# Mutational analysis of a nanobody designed against L-threonine ammonia-lyase

Target, from the L-threonine ammonia-lyase of Pseudomonadota: MVRSGRLARIKVSARDVPGVLAQITATVAAAGANIDEVHHQRAFTLLAAQNVEIELVLQTRGKEHVQQVIEQLRAAGMEAELM

Starting nanobody (VHH): QVQLVESGGGLVQAGGSLRLSCAASGLTSSIIFLAWFRRAPGKEREFVAAIDWRDGSTYYADSVKGRFTISRDHAKNTVSLQMNSLRPEDTAVYYCAAFEFHPLGGGNSYRLSQYWGQGTRVTVSA

Residues were numbered sequentially along each chain, not by an antibody scheme. The target site comprised a helix (L21 to A30) and a neighboring strand (N34 to H40). In the starting nanobody, F33, F37, F47 and F99 lay against the helix, F101 bridged helix and strand, and CDR3 residues 108 to 112 paired with the strand through backbone hydrogen bonds.

All structures were predicted, and the binding outcomes were computed from them rather than measured. Each mutant was built on and compared with the baseline, the best design up to that point.

## F33L and Q114R

F33 in CDR1 rested on target L21, A22 and T25, while Q114 in CDR3 only grazed target A33, N34 and I35. Together, F33L and Q114R were predicted to be strongly beneficial, and both entered the baseline. L33 contacted target T25 and A26, R114 hydrogen-bonded to target N34, and binder F47 shifted from target A26 to A29 and A30. A better fit on the helix and the new polar contact may both have contributed.

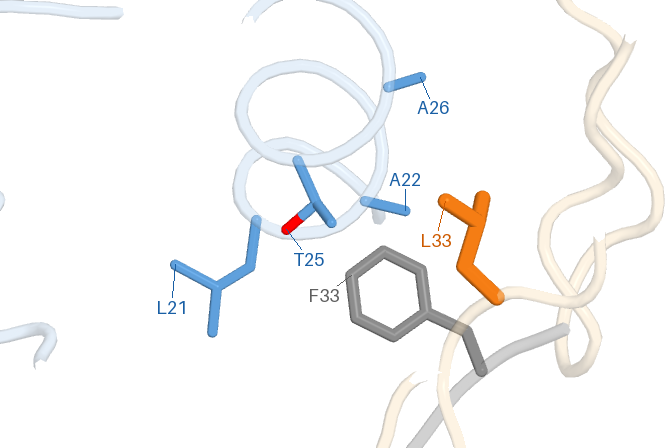
F33L beside target L21, A22, T25 and A26, with the old side chain gray, the new one orange and target residues blue. Only one of the repeated predictions is pictured each time, with dashes for its possible hydrogen bonds; only those that persist from model to model count as bonds in the text.

## N108G

N108 in CDR3 shared a backbone hydrogen bond with target H40. Glycine was predicted to be neutral and was not adopted. The bond persisted, suggesting that the main chain mattered more here than the side chain.

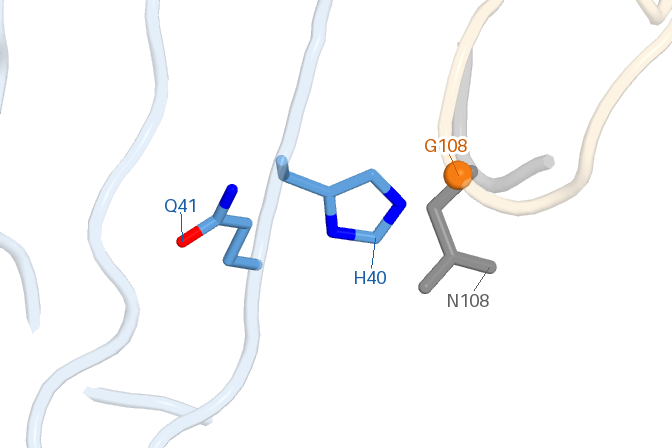
N108G with target H40 and Q41.

## R114F

R114 lay against target N34 and hydrogen-bonded to it. The calculation strongly disfavored phenylalanine, so arginine stayed. The mutant could not be placed reliably on the target, perhaps because a rigid ring with no hydrogen-bond donor suited this polar spot poorly.

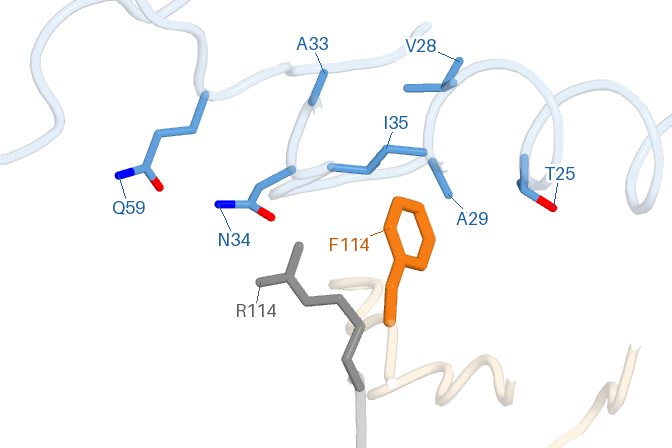
R114F with target T25, V28, A29, A33, N34, I35 and Q59.

## I32V

I32 in CDR1 touched target L21 and A22 at the start of the helix. Shortening it to valine was computed to be neutral, leaving the baseline unchanged. V32 retained only the A22 contact, so the extra reach of isoleucine appeared dispensable.

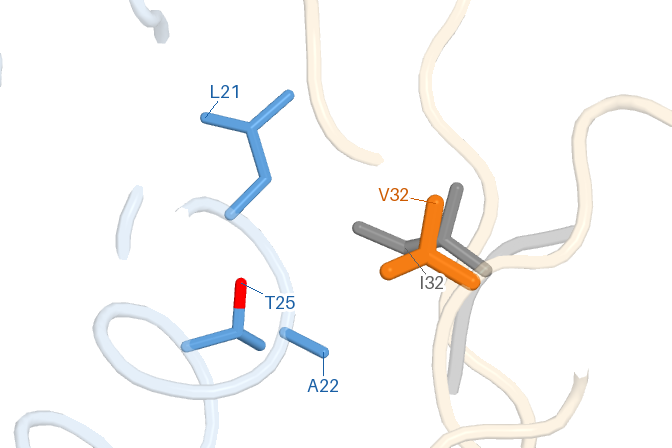
I32V near target L21, A22 and T25.

## I32W

The same isoleucine, contacting target L21 and A22, was changed to tryptophan. This mutation was predicted to be strongly deleterious and was discarded. W32 found no stable partner, and binder L33, F47 and D52 lost their contacts with target A26, A29 and A22, respectively. Although binder Y59 gained hydrogen bonds to the backbone of target P18 and G19, the bulky indole probably disturbed how the nanobody sat on the helix.

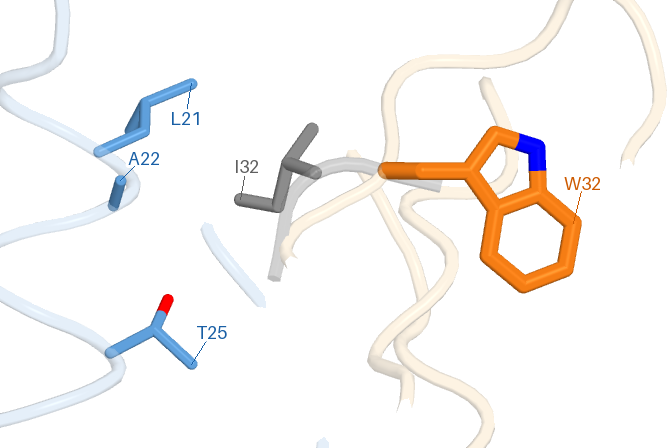
I32W near target L21, A22 and T25.

## I32F and L33N

I32 covered target L21 and A22, and its neighbor L33 covered target T25 and A26. Combining I32F with L33N was computed to be highly unfavorable, and neither was kept. F32 made no consistent contact, while N33 touched target A22 and hydrogen-bonded to T25. Excess bulk at 32, the cost of burying an amide at 33, or both could have been responsible.

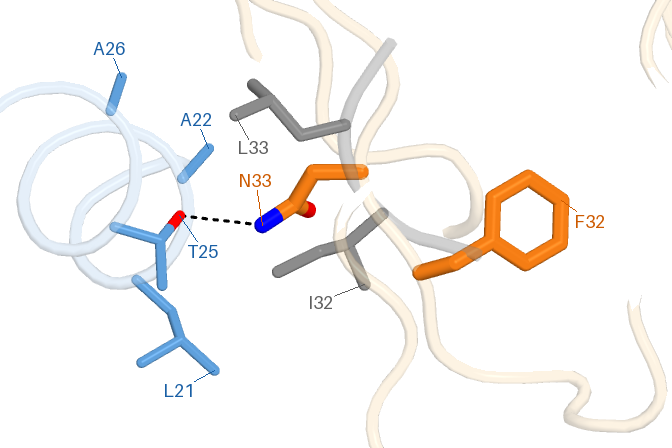
I32F and L33N with target L21, A22, T25 and A26.

## F101Y and R114E

In CDR3, F101 spanned target L21 and V38, and R114 engaged target N34. The F101Y and R114E double mutant was disfavored by the calculation and set aside. Y101 preserved the ring contacts and added a hydrogen bond to target T25, whereas E114 scarcely reached N34. Losing arginine's long, hydrogen-bond-donating side chain was a plausible cause, though this mutant did not isolate it.

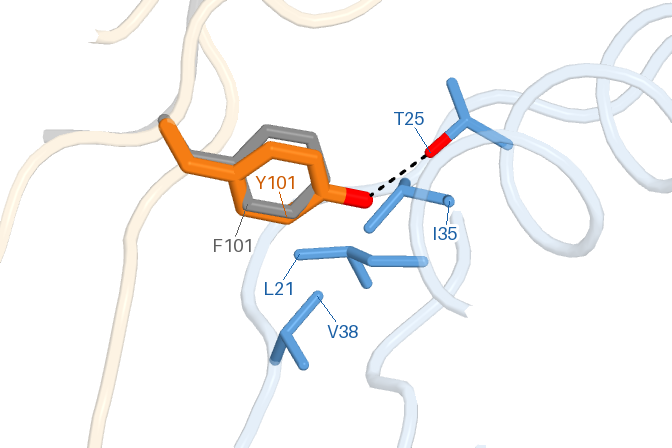
F101Y with target L21, T25, I35 and V38.

## F99V and F101Y

F101Y, at the contact with target L21 and V38, was next paired with F99V, which removed a CDR3 ring resting on target T25. The predicted effect was neutral, and the baseline stood. Y101 again hydrogen-bonded to T25, which V99 only brushed, and binder S109 and L112 each lost a contact with the target strand. Unless the two mutations offset each other, tyrosine was tolerated, pointing to R114E as the liability in the preceding mutant.

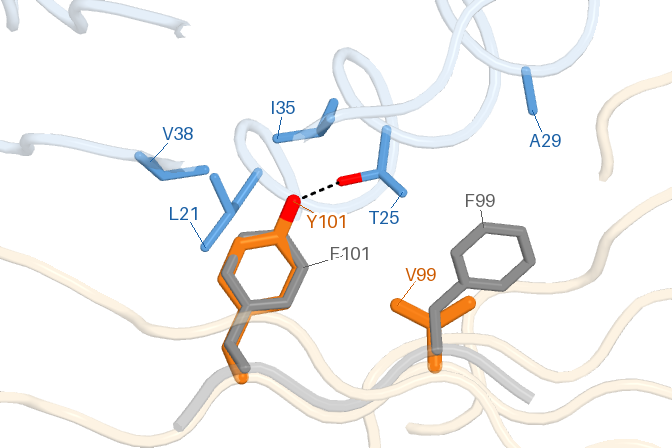
F99V and F101Y with target L21, T25, A29, I35 and V38.

## D55G

D55 in CDR2 made marginal contact with target P18 and G19. Glycine was predicted to be beneficial, and D55G joined the baseline. G55 had no persistent target contact, and binder Y110 lost its contact with target H40, so the contacts did not explain the gain. Removing an unpaired charge from the interface rim, or relaxing the loop, may have helped.

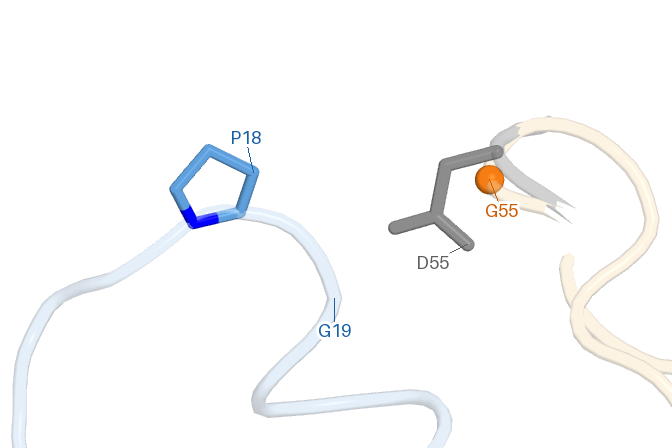
D55G beside target P18 and G19.

## L33I and N108T

In the new baseline, L33 contacted target A22, T25 and A26, while N108 lay against target H40 and bonded to its backbone through both main chain and side chain. L33I with N108T was computed to be unfavorable and was dropped. I33 reached only A22, and T108 lost the side-chain hydrogen bond. Given the earlier tolerance of glycine at 108, poorer coverage of the helix by β-branched isoleucine seemed the likelier cause.

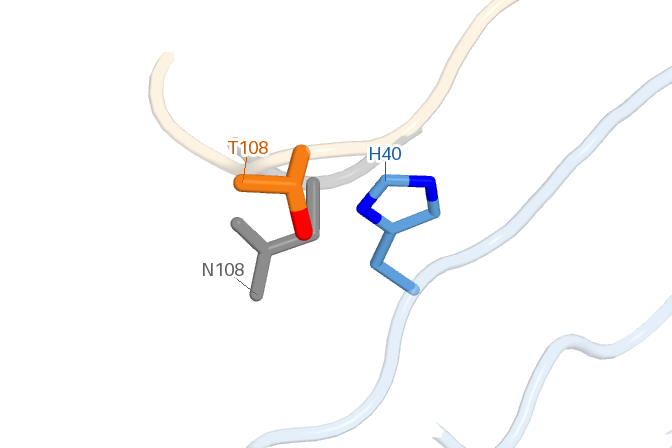
N108T beside target H40.

## L33Q and N108L

L33, on target A22, T25 and A26, became glutamine, and N108, on target H40, became leucine. The pair was strongly disfavored by the calculation and was not retained. No dependable model of the complex emerged, leaving the contacts unknown. A polar amide facing the alanine-rich helix may have been costly, but an effect of N108L could not be excluded.

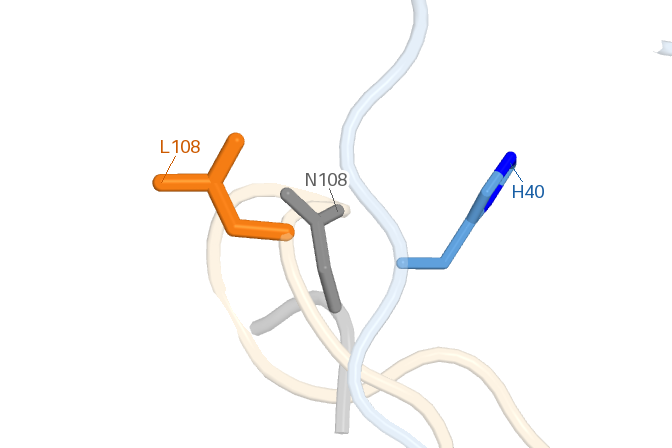
N108L beside target H40.

## N108D

N108, whose amide bonded to the backbone of target H40, was replaced by the similarly shaped aspartate. The calculation was indifferent to the change, and asparagine remained. D108 lost that bond but kept its packing and main-chain pairing with H40, again implying a minor role for the amide.

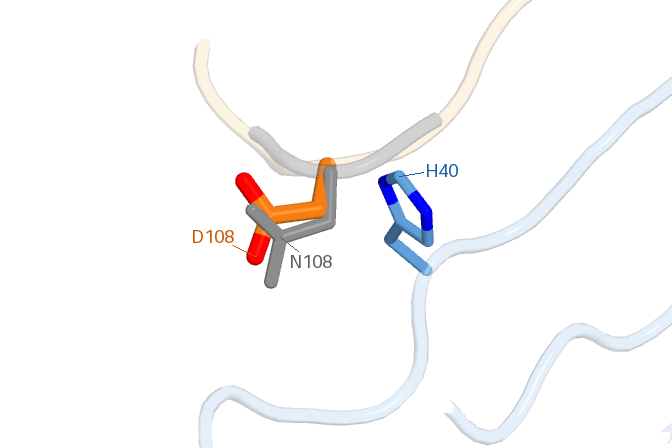
N108D beside target H40.

## L112Y

L112 in CDR3 sat on target I35 and formed a backbone hydrogen bond with target D36. Tyrosine was predicted to be deleterious, so leucine was kept. Y112 still touched I35, but the D36 bond disappeared, as did binder S109's hydrogen bond to target H39 and binder R111's salt bridge to target E37. The larger ring likely displaced the loop from the strand, outweighing new contacts from binder Y110 to target L21 and H40.

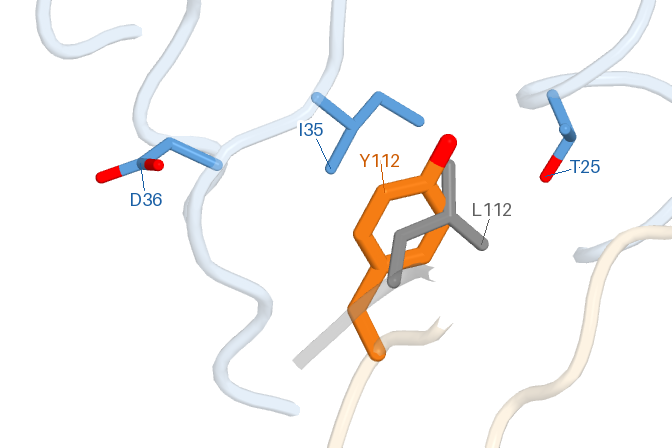
L112Y with target T25, I35 and D36.

## F99Y

F99 leaned on target T25. Adding a hydroxyl through F99Y was computed to be neutral and was not carried forward. Y99 made the same contact, consistent with a permissive position.

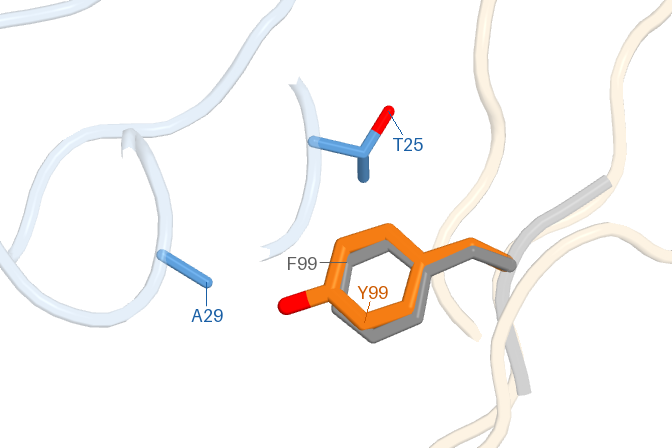
F99Y with target T25 and A29.

## R114L

In this baseline, R114 contacted target N34 and hydrogen-bonded to the backbone of target I35. Leucine was computed to be unfavorable and was not adopted. L114 made no lasting target contact, presumably because it lacked both the reach and the donor groups of arginine.

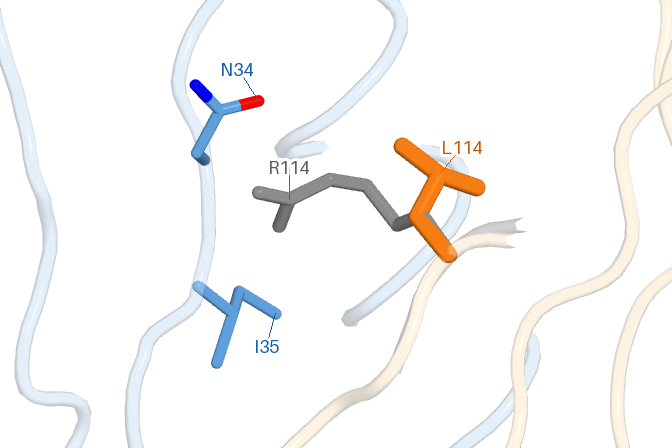
R114L with target N34 and I35.

## L33P and F101M

L33 lay across target A22, T25 and A26, and F101 linked target L21 and V38. L33P with F101M was predicted to be strongly deleterious, and the baseline was retained. P33 kept only T25, and M101 only L21. Both mutations thinned the packing, and proline may also have strained the backbone, but their contributions could not be separated.

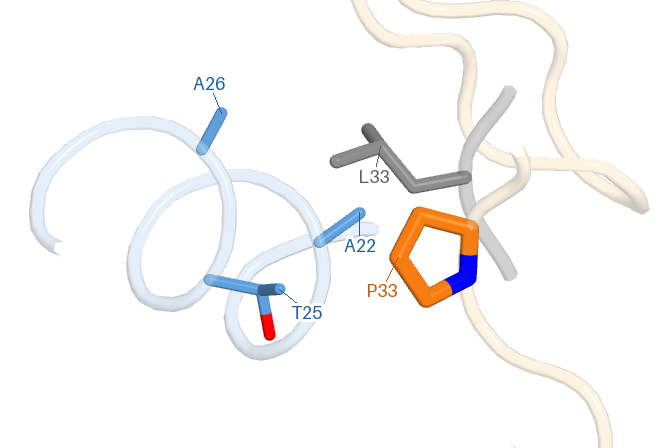
L33P with target A22, T25 and A26.

## Final design

The best design carried F33L, D55G and Q114R, and the calculation strongly favored it over the starting nanobody. Its interface was modelled with confidence.

Final sequence: QVQLVESGGGLVQAGGSLRLSCAASGLTSSIILLAWFRRAPGKEREFVAAIDWRGGSTYYADSVKGRFTISRDHAKNTVSLQMNSLRPEDTAVYYCAAFEFHPLGGGNSYRLSRYWGQGTRVTVSA

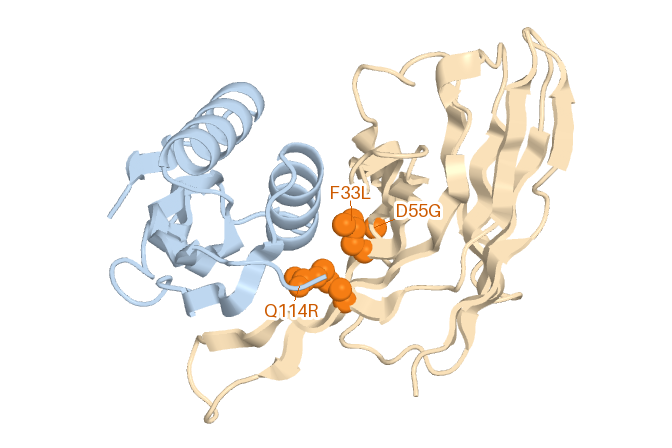
The whole final complex, with the target pale blue, the binder pale orange and the side chains that differ from the start as orange spheres.

## What the predictions favored

The predictions favored a binder that covered the target helix with compact hydrophobic side chains while pairing CDR3 with the adjacent strand. On the helix, this meant isoleucine or valine at binder position 32 and leucine at 33, supported by F47, D52 and Y59, with an aromatic ring at 101 bridging target L21 and V38. The preferences at 33 and 101 were tentative, since they rested on double mutants.

Along the strand, the backbones of binder residues 108, 110 and 112 bonded to target H40, V38 and D36. Leucine was preferred to tyrosine at 112, and position 114 was best served by arginine, a long hydrogen-bond donor able to reach target N34 and I35. Binder positions 99 and 108 tolerated some variation, and glycine was favored over aspartate at 55.

The calculations argued against bulky rings at 32 and 112, against hydrophobic residues at 114 and, less certainly, against glutamate at 114 and amides, isoleucine or proline at 33.